# Replacements in a minibinder against an Mss4-like protein

The starting design was a 94-residue minibinder with an N-terminal loop and three helices, modelled against an Mss4-like protein from Fomitopsidaceae.

Target: MRRELHRHALAASEPVAPPNVPAGLWEALQRSAITRNRAVGRALAAFPNGAQDLAVDEGQGTLRNKHDLLCPRSGCGSVILKSGIAALVERMSMVLEPPEHTAATLLPPLPVPPGTMNWWFITPNAMAFENIGFSKGVISEGTLSTGKRLKLLSCADCDLGPLGWCEEGGSEFWLACSRVSYRE

Starting design: RRRRRRRFRWHFRFFRLIKRFHERLLRALQSSPDGLSEEQLERFVRFFAELFNWANRAQDAIEDLPEEAREAAEDAILQRILEKVADFLEELAR

Backbone model:
Amino acid sequence: MRRELHRHALAASEPVAPPNVPAGLWEALQRSAITRNRAVGRALAAFPNGAQDLAVDEGQGTLRNKHDLLCPRSGCGSVILKSGIAALVERMSMVLEPPEHTAATLLPPLPVPPGTMNWWFITPNAMAFENIGFSKGVISEGTLSTGKRLKLLSCADCDLGPLGWCEEGGSEFWLACSRVSYRE
Amino acid sequence: RRRRRRRFRWHFRFFRLIKRFHERLLRALQSSPDGLSEEQLERFVRFFAELFNWANRAQDAIEDLPEEAREAAEDAILQRILEKVADFLEELAR
């Protein structure tokens, strides 16, 4: 039986459309159900030449992700980023996990710095993602010349992370190529 | 003695909301016969980047609250997001 929103005890929590918001948009926001964009993908290890198999030159010399990037958790597959948005960049690895968690993760370990690895580099802001979650700001070993905090990136649907990182308040986002799966 | 570790909030609760506003509003504005001027597009991009950053910081600030207080604070953040979007739409309409 549907709860009566007109009962006095609940009247103060009843949603009210803000002024100047189109009614159709307000109605869409009031739907609690969210249809998540999900797909089945392949892990980086399934590609014979690694990240190079997953990038294409879309002009101007920048290699872009050929496939949508998905949450790698079995049974999730939430679309994190659409194809053509990230740049493939090789740079030094990062220590993303706190030391006490390095031995028990669902995600492949990353090379130990100063070892290098492939990253998907995303700009100019978080609206580039289809779905992404953020940690609170954290301090990570040797990560920023400014001394600023990192935010760790995760799948917002299932909380799997860290998939990558960004500087707190920054406009540049980095996903580990080994920590996402690739839509076919 | 069991050490209670508070779970990280890995997902930003409002990302999908803000993303959907961004997409729907951009599509609606681009379908206008006049479209968006370069100035309006720059303001659109900046507004949503700042809205996201504001909401992300606001959620960080309430992370440590007890569950009931956190839910009420999250509702307040939601209302502020809607107000900021409405204000932006009014500004664009001028």

The binder's loop lay along target F134, S135 and L152. Its first two helices met the stretch from target A126 to F134, while binder D60 and D64 paired with target K151 and K136. Its third helix touched target W26. All structures and binding effects described here, however plausible, were computed rather than measured.

## Trial 1: R7P and W10Y

Per the model, binding after R7P and W10Y rose relative to the starting design. Binder W10 had packed against target S135, L152 and P162, with backbone hydrogen bonds to F134 and S154. The smaller Y10 rested on target F134 and S135, while position 7 made no lasting contact either way. The pose shifted and binder F8 reached target P98. Neither replacement could be credited alone, and both were carried into the running best.

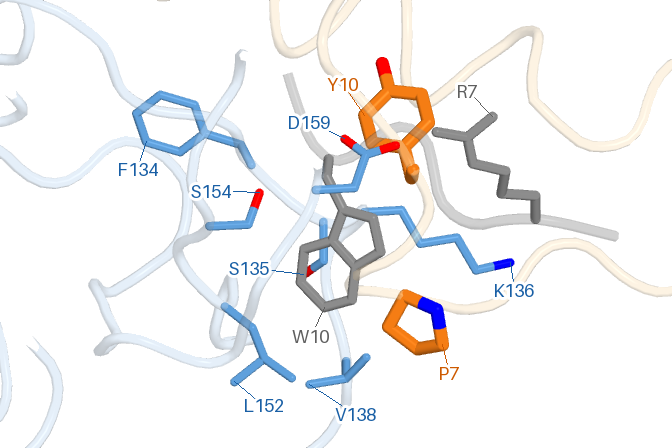
W10Y and R7P with target F134, S135, L152 and S154, showing old side chains in gray, new ones in orange and target residues in blue. Here and below, any dashes link polar atoms that lie close in one sampled model; the description keeps to bonds found in a majority of the models.

## Trial 2: F15Y and L25I

For F15Y with L25I, the prediction was reduced binding. Binder F15 had nestled among target A126, M127 and F129 through I132. Tyrosine kept most of this packing and hydrogen-bonded to the backbone of A126 and F129, while binder I25 lost leucine's contact with target L29. Either that loss or the cost of burying a hydroxyl may have outweighed the new bonds.

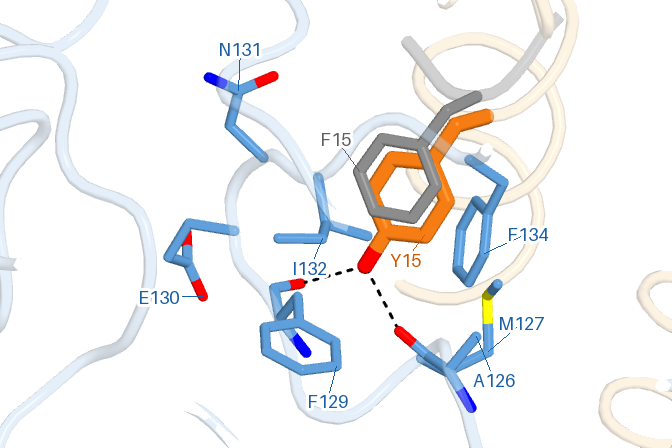
F15Y among target A126, M127, F129 and I132.

## Trial 3: F21M

Upon F21M, the complex was predicted to form less readily. Binder F21 had covered target L29 and Q30, whereas methionine reached only L29. A flat, rigid ring probably covered this helical surface better than a flexible chain.

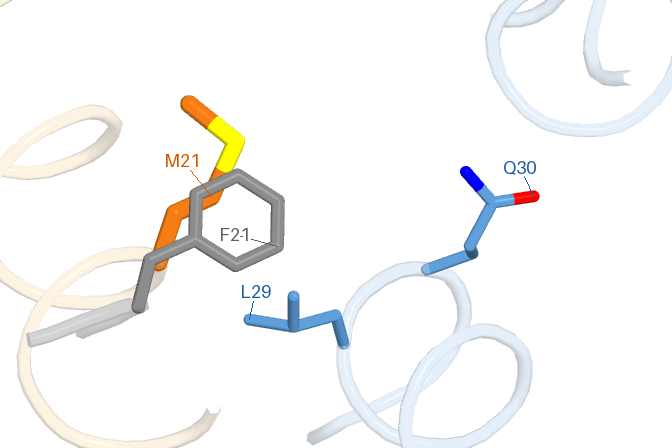
F21M beside target L29 and Q30.

## Trial 4: F12L

Modelled binding fell after F12L. Binder F12 had packed on target F134, but leucine lay against A156 and D159. Binder R16 and R20 gained hydrogen bonds to the target backbone, apparently too little to make up for the aromatic pairing.

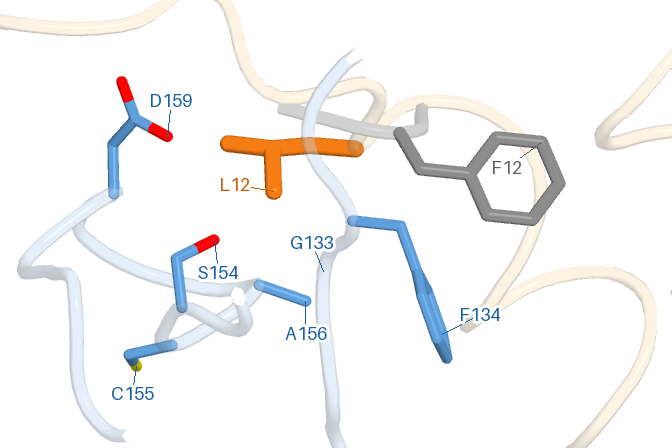
F12L near target F134, A156 and D159.

## Trial 5: F15L

The prediction for F15L was much weaker binding. The variant could not be placed on the target with confidence, so its contacts were unknown. Leucine is also hydrophobic, which suggested that the site around target M127 and I132 needed phenylalanine's size and shape as well.

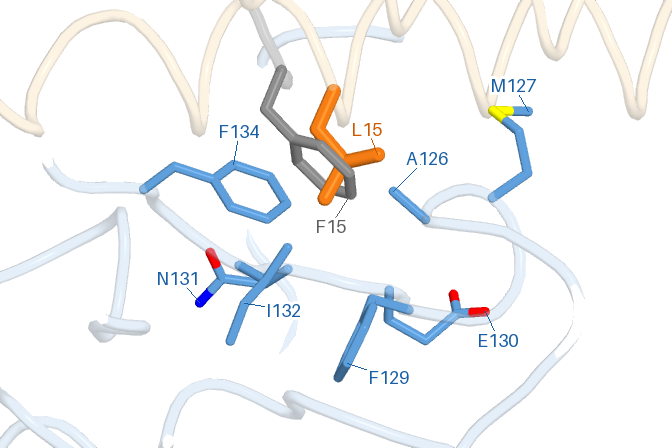
F15L with target A126, M127, F129 and I132.

## Trial 6: P7Q and F8K

With P7Q and F8K, the complex was expected to form about as readily as the running best. Binder F8 had packed on target P98, H101 and L152, whereas neither K8 nor either residue at position 7 held a steady contact. The pose moved and binder H11 met target K136, possibly offsetting the loss. The pair was not retained.

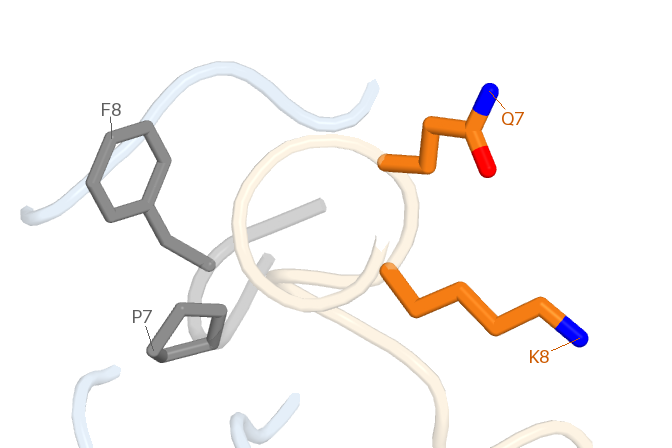
F8K and P7Q, with the old binder laid onto the new pose and no target residue close enough to draw.

## Trial 7: H11A and L78I

Per the model, H11A with L78I lowered binding. Binder H11 had only grazed target D159, and alanine only grazed F134. Position 78 had no stable target contact in either form, so the contacts left the decline unexplained.

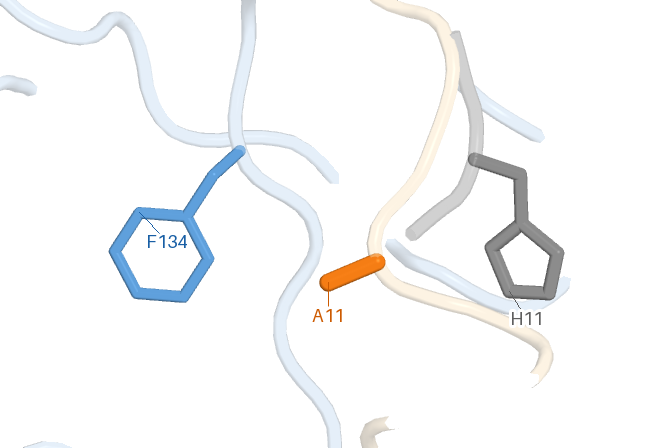
H11A near target F134, with the old binder laid onto the new pose.

## Trial 8: F12N and E90N

F12N with E90N was predicted to reduce binding. Binder N12 brushed target I132 and G133 instead of packing on F134, and N90 loosened the contact with target P19. In the shifted pose, binder Y10 gained target L153 but H22 left target M127. As with F12L, losing the ring may have mattered, although E90N could have contributed.

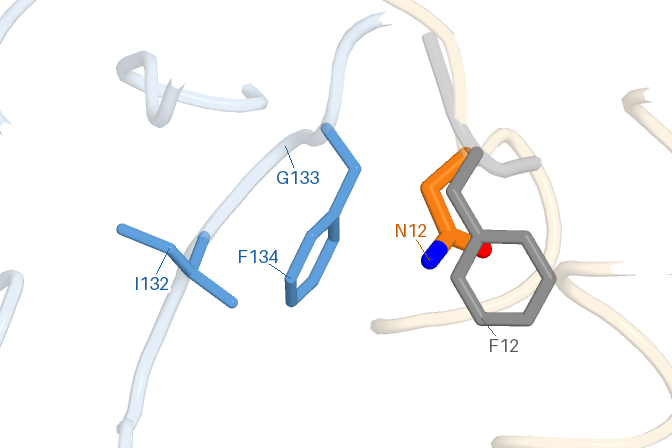
F12N near target I132, G133 and F134.

## Trial 9: F21Y and F52I

Upon F21Y and F52I, the modelled complex formed less readily. Binder Y21 kept target L29 but lost Q30, and binder I52 kept target A126 and M127 but lost F134. The pose changed, bringing binder F48 onto target M127 as F15 and I18 left it. Reduced packing at either replaced position could have been responsible.

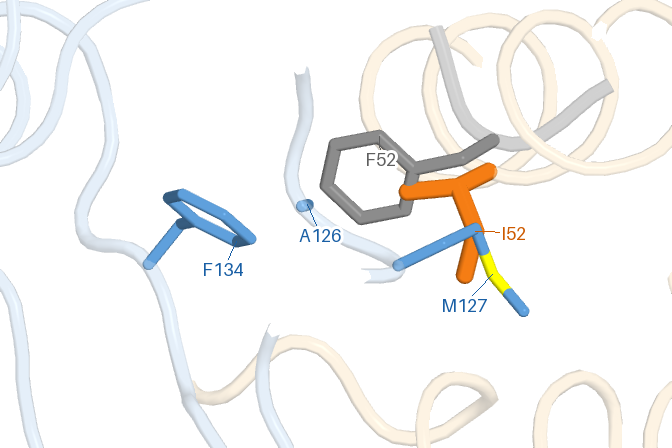
F52I beside target A126, M127 and F134.

## Trial 10: K19Y

Computed binding dropped sharply after K19Y. Binder K19 had hydrogen-bonded to the backbone of target M127 and F129 and formed a salt bridge with E130. Tyrosine packed on M127 and hydrogen-bonded to E130, but lost the backbone bonds and the charge pairing. This cluster of oxygens seemed to need lysine's positive, multiply donating amino group.

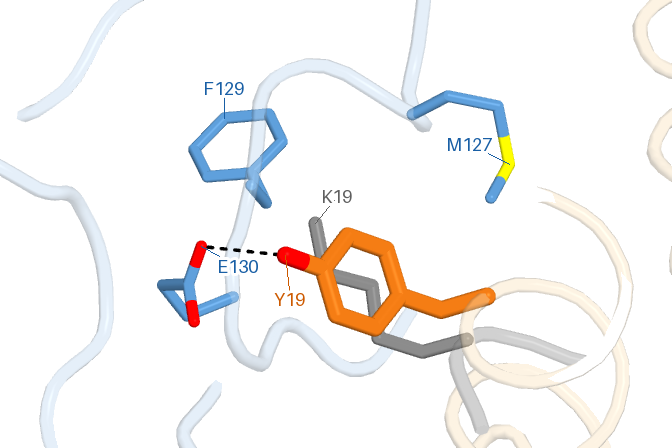
K19Y beside target M127, F129 and E130.

## Trial 11: F15H and E90M

The predicted result of F15H with E90M was greatly reduced binding. Binder H15 hydrogen-bonded to the backbone of target A126 and F129 but no longer packed on A126, M127 or I132. Binder M90 kept target P19 and added N20. The pose shifted, and binder K19 lost its bond to target F129. Although M90 complicated the comparison, polar bonds again appeared a poor substitute for phenylalanine.

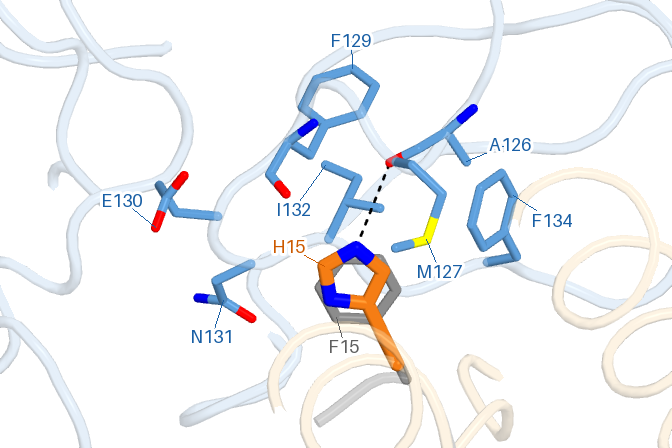
F15H among target A126, M127, F129 and I132.

## Trial 12: F21Q

After F21Q, the complex was predicted to form less readily. Glutamine held neither target L29 nor Q30, and the pose moved. Alongside the methionine and tyrosine variants, this suggested that phenylalanine best fitted the patch.

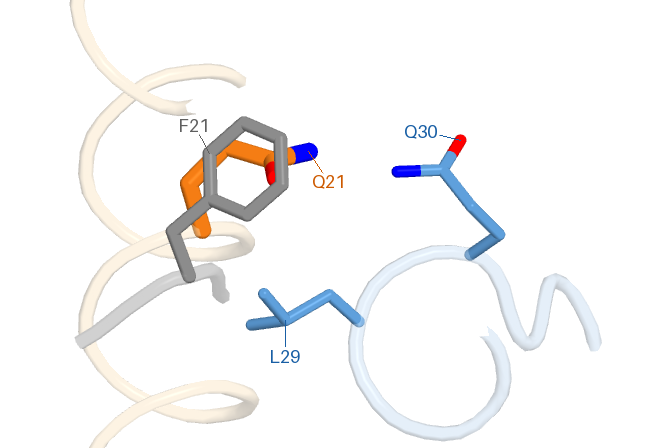
F21Q near target L29 and Q30.

## Trial 13: Q59F

Per the model, binding rose after Q59F. Neither side chain made a steady target contact. The pose shifted, however, and binder Y10, F12 and F15 gained packing on target L153, A156 and F134, respectively, while binder D60 and D64 lost target K136. The benefit was presumably indirect, perhaps through the seating of the binder's loop. Q59F joined the running best.

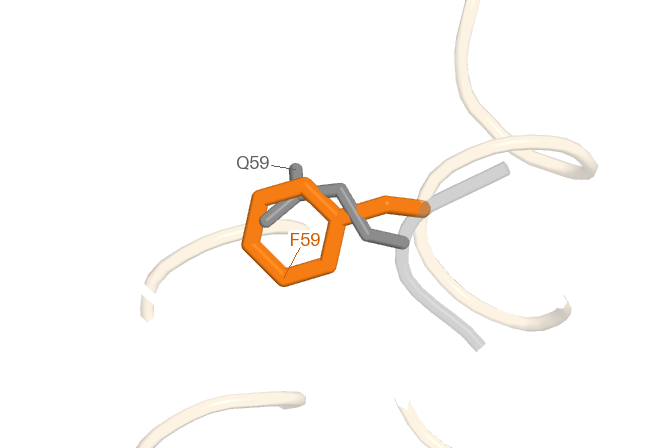
Q59F, with no target residue close enough to draw.

## Trial 14: Y10F and N56Q

For Y10F with N56Q, the prediction was far weaker binding. Binder F10 kept tyrosine's packing partners, including target F134, L152 and L153. Binder Q56 kept the hydrogen bond to target K151 and added packing on F134. As the pose shifted, binder D64 regained target K136, but F8 lost target V138 and F15 lost target F134. These modest changes did not readily explain so large a drop.

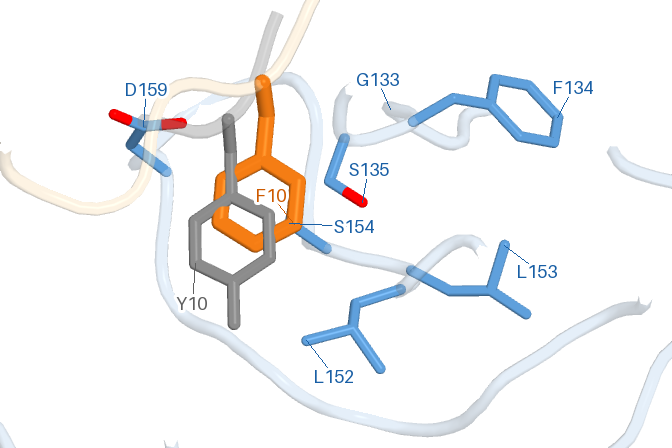
Y10F among target F134, S135, L152 and L153.

## Trial 15: R9L and L78V

Upon R9L and L78V, the modelled complex formed far less readily. Binder R9 had skimmed target F134 through K136, while leucine skimmed S154 and D159. Position 78 still had no steady contact. In the altered pose, binder F8 left target V138 and Y10 left target F134 and S135. Displacement of the loop was a plausible cause, though it could not be assigned to either replacement.

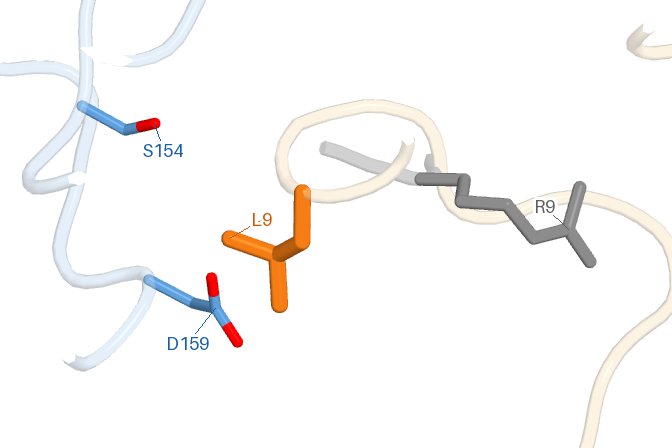
R9L near target S154 and D159, with the old binder laid onto the new pose.

## The resulting design

The best design overall came from trial 13 and carried R7P, W10Y and Q59F. It was predicted to bind far better than the start, with a confidently modelled interface.

Final design: RRRRRRPFRYHFRFFRLIKRFHERLLRALQSSPDGLSEEQLERFVRFFAELFNWANRAFDAIEDLPEEAREAAEDAILQRILEKVADFLEELAR

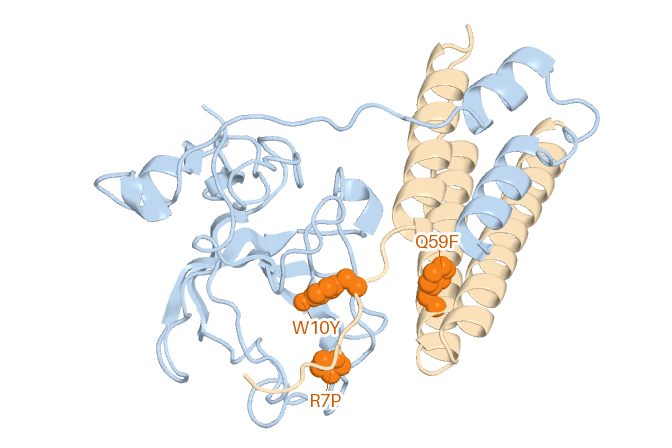
The whole final complex, with the target pale blue, the binder pale orange and side chains differing from the start as orange spheres.

## What the target wants

The predictions favored phenylalanine at binder position 15, filling the site between target A126 and F134, and lysine at 19, meeting target E130 and the neighboring backbone. Single replacements at these positions were very costly. Phenylalanine was also preferred at binder 21, over target L29 and Q30, and at 12, in the loop.

Tyrosine at binder 10, against target F134 and L152, and phenylalanine at 52, against target M127, were supported only by paired replacements. Phenylalanine at binder 59 helped without a steady target contact, whereas the ring at 8 appeared dispensable in its one paired trial.

The predictions argued against shrinking the rings at binder 12, 15 and 21, trading their packing for polar groups, or removing the charge at 19. They also urged caution with replacements that pull the binder's loop away from target F134 and S135.